Engineer: The target is a bacterial RelE/ParE family toxin from a type II toxin-antitoxin system: MVGPGYEVEFRPEAQRDLAAQDKRVAQLVIDRIRWLAEHFDEIRPEPLRGRAWRGVFKLRAGAYRVLYTVSRERRIVSVHRVGHRKDIYRAG

The starting binder is a 118-residue nanobody: QVQLVESGGGLVRPGGSLRLSCAASGSDFLVYNMGWYRQAPGKQRELVARISVLGSTKYADSVKGRFTISRDNAKNAVYLQMNSLKPEDTAVYYCNARFFSSPDTDYWGQGTQVTVSS

This is the structural model for those sequences.
């Protein structure tokens, strides 16, 4: 049984990242985030490796990545960054 | 900058249906949370329905089950399907665009009149 979906927050950096993408990329990323939030209880999040990324997960959207954290208690997915896979790990 | 133009309003009998459209032009429709508000004469503007960047919807209690908001990102358009219309739904309906959750970034259309009368 699928429970209620997760809510999504976009942190300011992610808002700017999405606004900077062309329409096709932004739509692809938005669709993948929607899918993640709707199905979060059914999936196995993919954690990033390394101490600087503890608690951070990635979602793949074609050549792009979405970096996020999650509160299972509050049922909220917090989107931190969106970017091309070759660039995304430069962000803070 | 986003420009919004509403259409689809008109006169309808109680129990009837109308579909409002909001055409958006300018930049970045995809990153705006969209909404419909309404204002009856002598009353304050009130929320009717909102739809987020992700398609999540929220409705005023007075319209739940009767109204449906949707967005078509390919056409830069937002719709409000209004079924089972009542006289108390009579108002000018306004389209709204807001950059994510930032209330000081609101853009408004000019409105379209909906009149529900016998």
């Amino acid at each position: 049984m699928v429970g209620p979906g997760y809510e999504v927050e976009f942190r300011p950096e992610a808002q700017r990242d999405l606004a900077a993408q062309d329409k096709r990329v932004a739509q692809l990323v938005i669709d993948r985030i929607r899918w993640l939030a709707e199905h979060f209880d059914e999936i196995r999040p993919e954690p990033l490796r390394g101490r600087a990324w503890r608690g951070v997960f990635k979602l793949r959207a074609g050549a792009y990545r979405v970096l996020y954290t999650v509160s299972r208690e509050r049922r909220i997915v917090s989107v931190h960054r969106v970017g091309h896979r070759k660039d995304i790990y430069r962000a803070g | 900058q986003v420009q919004l133009v509403e259409s689809g309003g008109g006169l309808v009998r109680p129990g009837g249906s109308l579909r409002l459209s909001c055409a958006a032009s300018g930049s970045d429709f995809l990153v705006y949370n969209m909404g419909w508000y309404r204002q009856a004469p002598g009353k304050q503007r009130e929320l009717v329905a909102r739809i987020s960047v992700l398609g999540s919807t929220k409705y005023a209690d007075s319209v739940k089950g009767r109204f449906t908001i949707s967005r078509d990102n390919a056409k830069n358009a937002v719709y409000l399907q209004m079924n089972s219309l009542k006289p108390e739904d009579t108002a000018v309906y306004y389209c709204n665009a807001r950059f994510f959750s930032s209330p000081d970034t609101d853009y408004w259309g000019q409105g379209t009149q909906v009149t529900v009368s016998s």

How does it sit on the toxin?

Analyst: All structures and binding effects here are computed and would need confirming by experiment. Numbering is sequential along each chain, with no antibody scheme.

In CDR1, L30 rests against the toxin's K23 and Q27, and V31 against its L18 and A19, all helical residues. In CDR2, V53 meets toxin I30, while L54 nestles against toxin V8, F10 and I33 and makes a backbone hydrogen bond to its R34. In CDR3, F99 covers toxin Q15 and A19, and F100 covers toxin F10 and Q15. Framework residues N73 and N76 hydrogen-bond to toxin Q27 and K23, respectively.

Engineer: Call the best design so far the parent. Would you expect F29S with L30I to help it engage the target?

Analyst: No, they should hinder engagement. Binder F29 has no steady toxin contact but may support its own loop, while isoleucine changes the shape presented to toxin K23 and Q27. The candidate has no reliable pose, so either explanation is an inference.

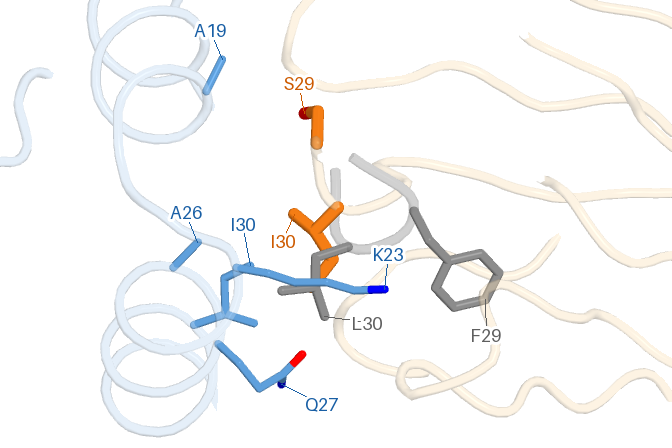
F29S and L30I near toxin K23, A26 and Q27, with old side chains gray, new ones orange and toxin residues blue. Each close-up shows one of several predicted models, with close polar atoms joined by dashes; the text goes by what most predictions agree on, which may be fewer bonds.

Engineer: What's the verdict on V31R with F99W?

Analyst: Unfavourable, with much weaker predicted binding. Both original residues touch the toxin's small A19. A long, charged arginine and a larger ring may crowd that patch, though the new contacts are uncertain.

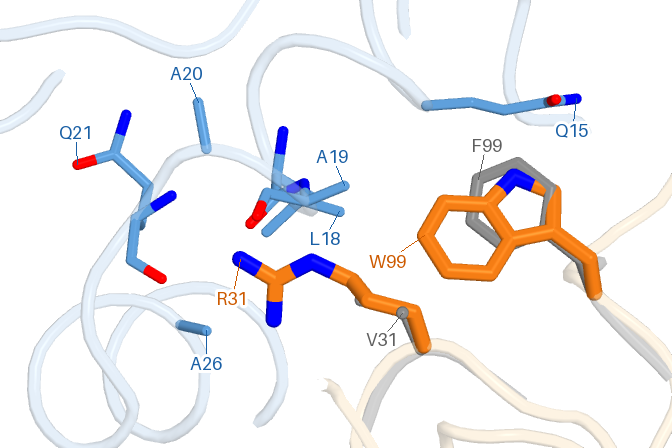
V31R and F99W overlaid on the parent's pose, near toxin Q15, L18 and A19.

Engineer: After V31I and L54W, does the binder attach better?

Analyst: No, it is predicted to attach far less well. Isoleucine adds bulk beside toxin L18 and A19, and tryptophan may not fit leucine's place against toxin V8, F10 and I33. Neither mutation can be blamed alone.

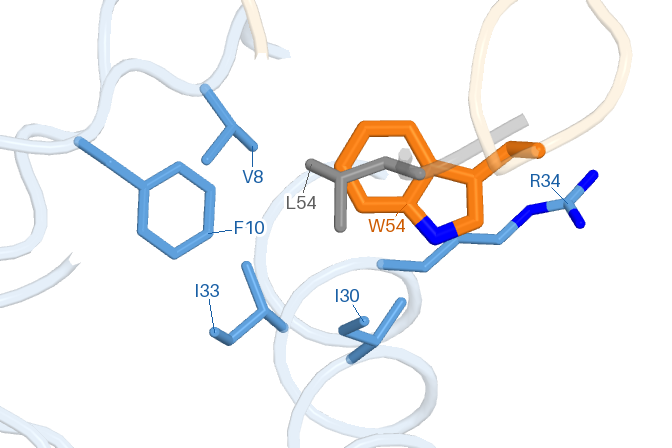
L54W beside toxin V8, F10, I33 and R34.

Engineer: What do L30F and F100L do to the strength of the complex?

Analyst: They weaken it greatly in the prediction, leaving no dependable pose. One puts a rigid ring where leucine meets toxin K23 and Q27. The other removes a ring from beside toxin F10, possibly sacrificing aromatic packing.

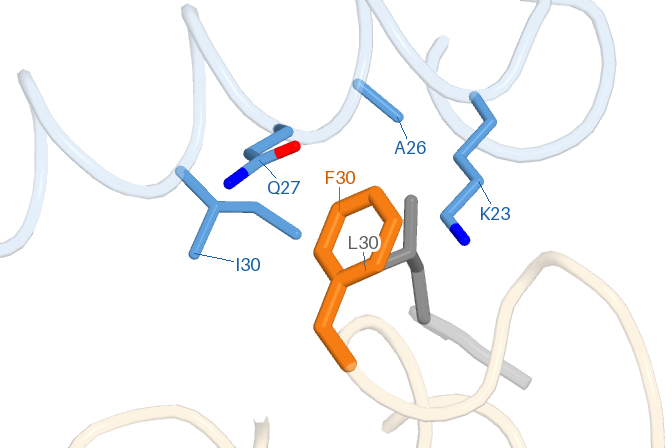
L30F beside toxin K23, A26, Q27 and I30.

Engineer: If V53W and F99Y go in, is the complex more or less stable?

Analyst: Much less stable, as modelled. Tryptophan is far larger than the valine touching toxin I30, and tyrosine brings a hydroxyl to the contact with toxin Q15 and A19. Crowding or an unpartnered polar group could be responsible.

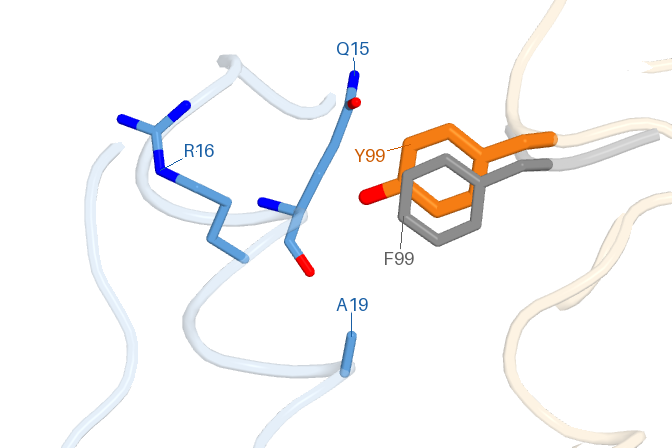
F99Y overlaid on the parent's pose, near toxin Q15, R16 and A19.

Engineer: Would you expect L30V with F99M to help?

Analyst: No, they should hinder engagement. Both stay hydrophobic, but valine has less reach toward toxin K23 and Q27, and flexible methionine lacks the flat face that covers toxin Q15 and A19. Shape may matter as much as hydrophobicity.

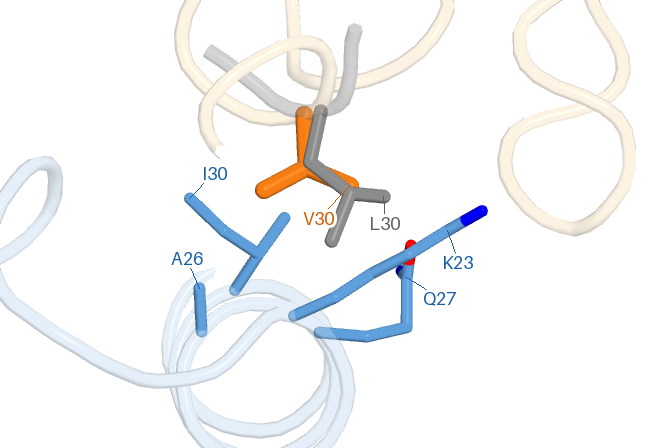
L30V beside toxin K23, A26, Q27 and I30.

Engineer: What's the verdict on L54Q with F100L?

Analyst: Unfavourable, with binding expected to fall sharply. Both parent residues touch toxin F10. Making one polar and the other smaller plausibly leaves that ring poorly covered, although no trustworthy pose confirms it.

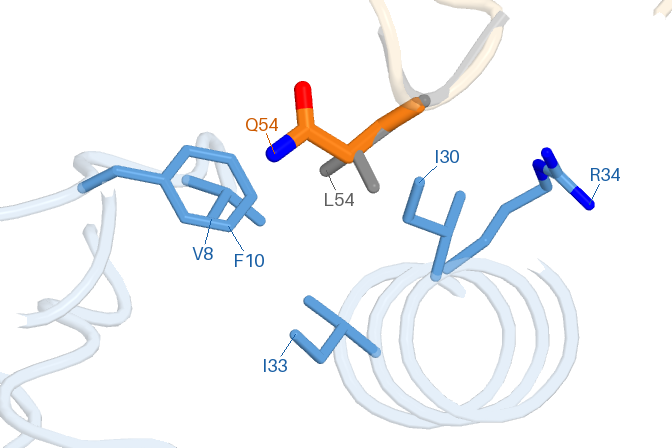
L54Q overlaid on the parent's pose, near toxin V8, F10 and I33.

Engineer: Does the binder attach better after L54T alone?

Analyst: No, it should attach less well, and here the loss belongs to one position. Threonine is shorter and more polar than leucine, so it probably covers the hydrophobic patch of toxin V8, F10 and I33 less fully.

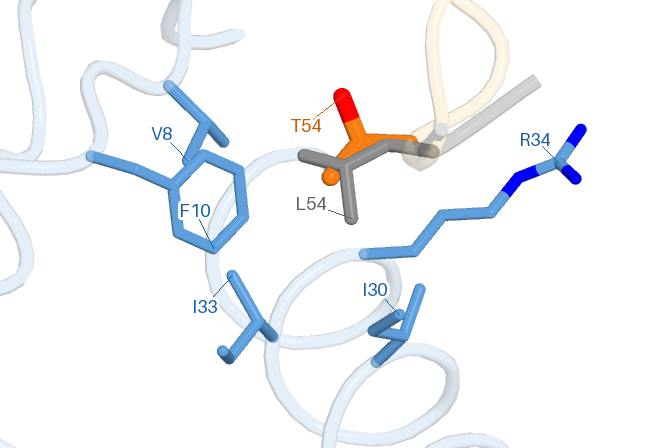
L54T beside toxin V8, F10, I33 and R34.

Engineer: What do V31Q and F100V do to the complex?

Analyst: They are predicted to weaken it severely. Glutamine brings a polar amide to the toxin's nonpolar L18 and A19, while valine probably cannot span toxin F10 and Q15 as phenylalanine does.

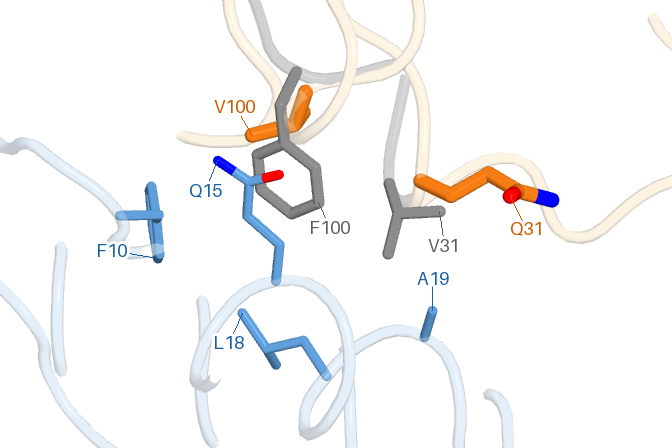
V31Q and F100V overlaid on the parent's pose, near toxin F10, Q15, L18 and A19.

Engineer: With L30I and V31I, would the complex be more or less stable?

Analyst: Less stable, by prediction. These conservative mutations face toxin L18, A19, K23 and Q27. Isoleucine branches right next to the backbone, which restricts how its bulk can settle, but without a clear pose the cause stays open.

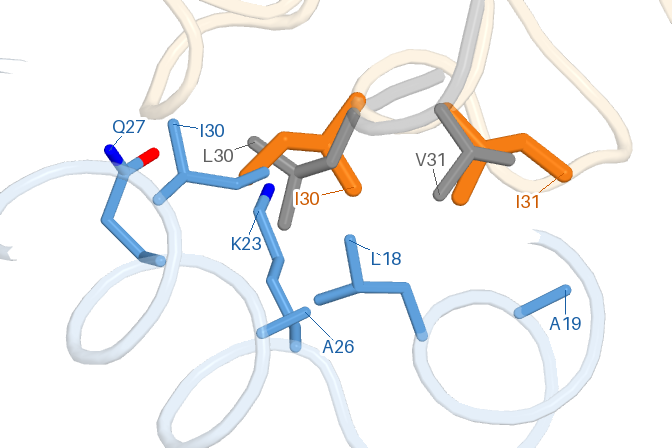
L30I and V31I overlaid on the parent's pose, near toxin L18, A19, K23 and Q27.

Engineer: Would you expect F99Q with F100L to help engagement?

Analyst: No, they should hinder it. The candidate gives up both CDR3 rings that lie over toxin F10, Q15 and A19, and the smaller replacements presumably offer less packing surface.

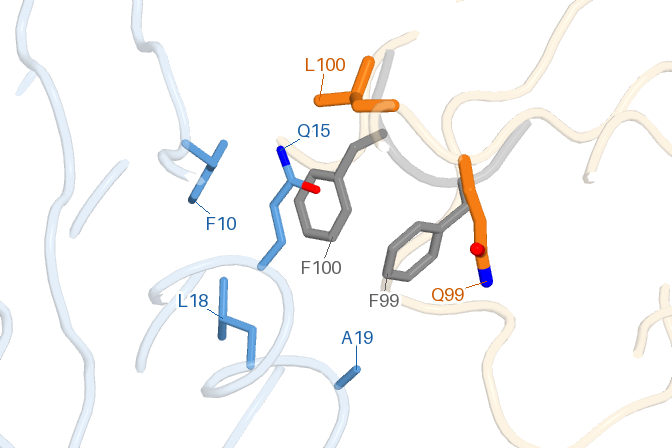
F99Q and F100L overlaid on the parent's pose, near toxin F10, Q15 and A19.

Engineer: What's the verdict on G55E?

Analyst: Favourable: predicted binding improves. Glycine makes no steady contact, whereas glutamate lies against toxin R34 and forms a salt bridge with it, a likely source of the gain. Binder L54 now leans on that arginine too, L30 reaches toxin A26, and V53 trades toxin I30 for F10. This candidate becomes the parent.

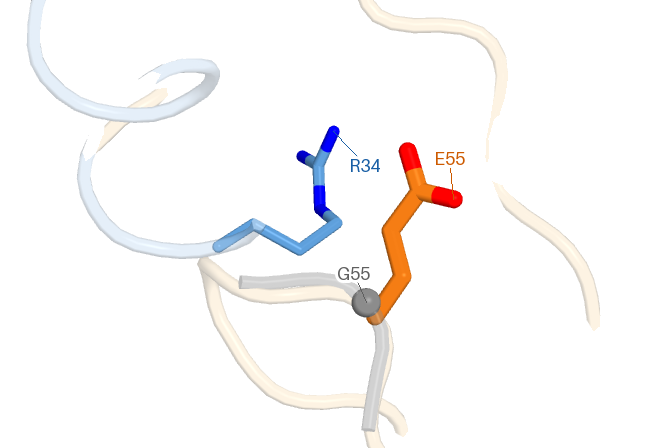
G55E beside toxin R34.

Engineer: After D28E and F100A, does this parent attach better?

Analyst: No, it is expected to attach less well. Binder D28 only grazes toxin A19, and glutamate keeps its charge. Binder F100 touches toxin F10, Q15 and L18, so losing its ring is the likelier cause, though the pairing leaves that unproven.

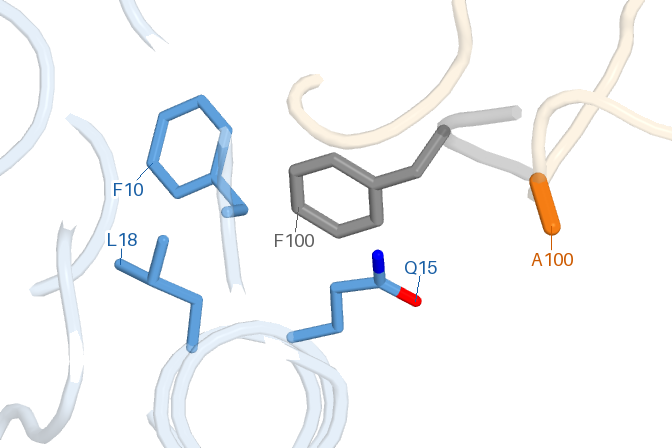
F100A overlaid on the parent's pose, near toxin F10, Q15 and L18.

Engineer: What do L30S and F99M do to the strength of the complex?

Analyst: They weaken it greatly, as computed. Small, polar serine is unlikely to replace leucine's packing against toxin K23, A26 and Q27, and methionine again removes the ring beside toxin Q15 and A19.

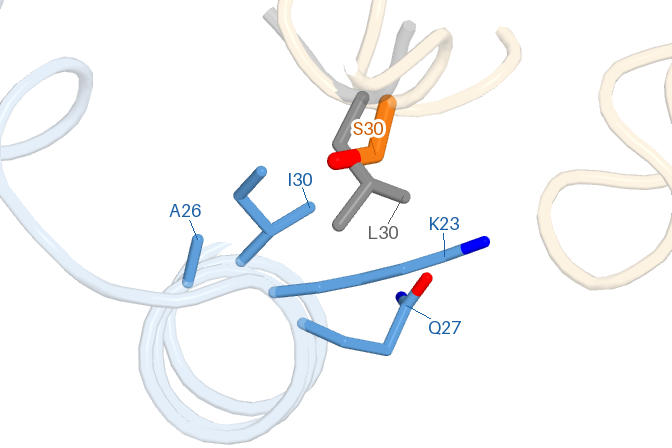
L30S overlaid on the parent's pose, near toxin K23, A26 and Q27.

Engineer: If D28I and F99L go in, is the complex more or less stable?

Analyst: It is predicted to be far less stable. Isoleucine replaces a charge at the interface's edge, near toxin A19, and leucine replaces the ring against toxin Q15 and A19. Those contacts alone don't explain so large a loss.

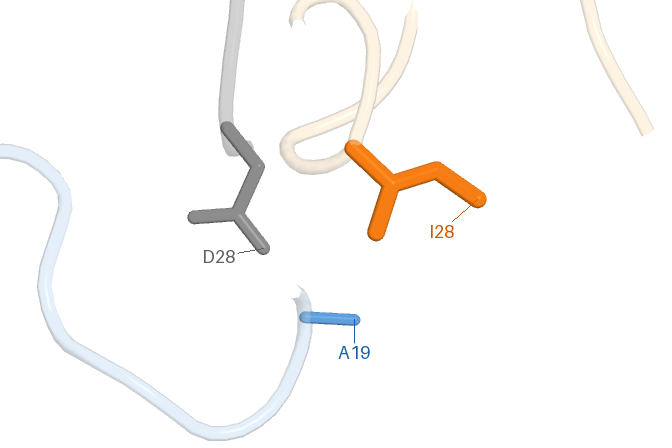
D28I beside toxin A19.

Engineer: Would you expect S56R with S102N to help?

Analyst: Yes, they should help. Binder S56 has no steady contact, but the longer, positive arginine forms a salt bridge with toxin E7 and a hydrogen bond to the backbone of toxin Y6. Binder S102 only brushes toxin Q15, whereas asparagine hydrogen-bonds to it. Either mutation or both could drive the gain, and both join G55E in the parent.

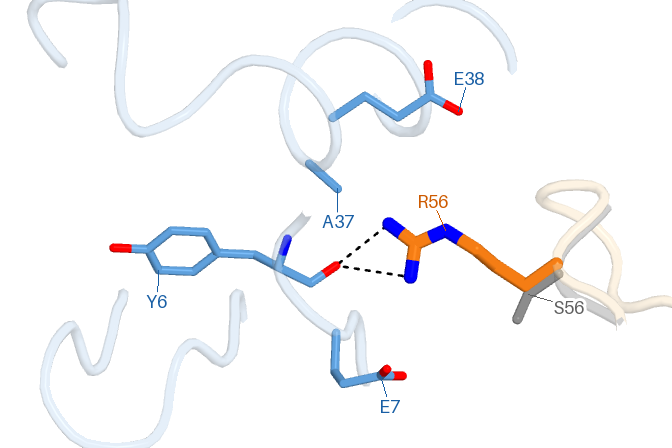
S56R beside toxin Y6, E7, A37 and E38.

Engineer: What's the verdict on V31L with L54Y?

Analyst: Favourable: predicted binding improves greatly, and both are kept. In this parent V31 touches only toxin L18, while leucine also reaches its A19. Tyrosine keeps the packing against toxin V8, F10 and R34 and adds hydrogen bonds to toxin E7 and the V8 backbone. A ring tipped with a hydroxyl seems to suit this hydrophobic patch with its polar strand edge, though the two mutations' contributions can't be separated.

Position 54 gives up toxin I33 and the backbone hydrogen bond to toxin R34. Binder R56 gains packing against toxin E7 but loses its bond to toxin Y6, and binder L30 and N73 let go of toxin K23.

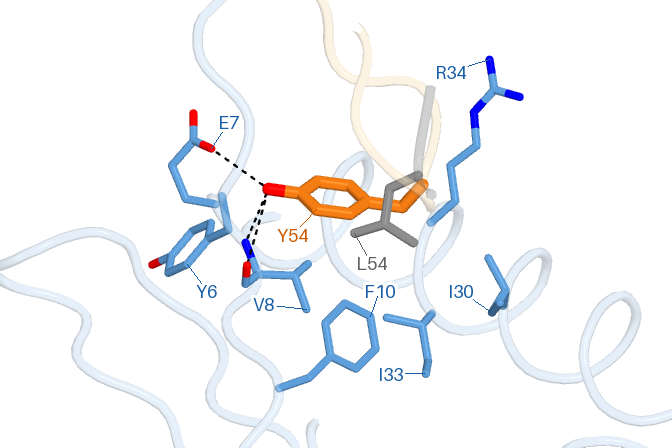
L54Y beside toxin E7, V8, F10 and R34.

Engineer: Which design comes out best overall?

Analyst: The one carrying V31L, L54Y, G55E, S56R and S102N, which has a confidently modelled interface and is predicted to bind far better than the start: QVQLVESGGGLVRPGGSLRLSCAASGSDFLLYNMGWYRQAPGKQRELVARISVYERTKYADSVKGRFTISRDNAKNAVYLQMNSLKPEDTAVYYCNARFFSNPDTDYWGQGTQVTVSS

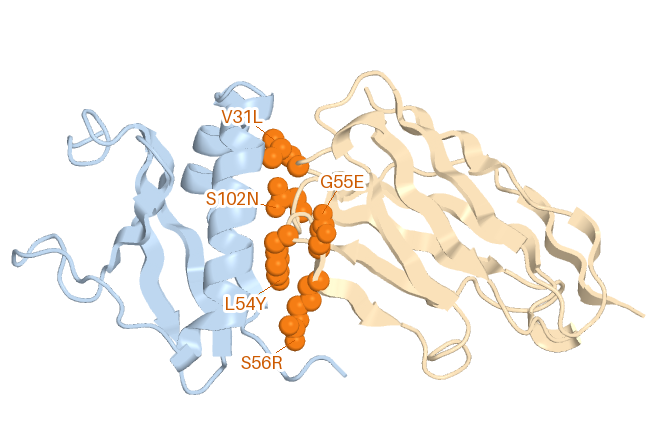
The final complex, with the toxin pale blue, the binder pale orange and the side chains changed from the start as orange spheres.

Engineer: So what does this target want from a binder?

Analyst: The predictions favour a hydrophobic centre with matched polar partners around it. Leucines at binder positions 30 and 31 cover the toxin's helical A26, Q27, L18 and A19. Binder V53, Y54 and F100 gather around toxin F10, with the tyrosine also hydrogen-bonding to the strand. Around them, the favoured choices are an acid at 55 for toxin R34, a long basic side chain at 56 for toxin E7, and amides at 73 and 102 for toxin Q27 and Q15.

The predictions disfavour short, polar threonine at 54. The other cautions come from paired mutations and are less certain: avoid polar residues at 30 or 31, tryptophan at 53 or 54, and replacing L30 or F100. Keeping F99 also looks prudent, since every candidate replacing it fares worse, although it is not among the final design's main contacts.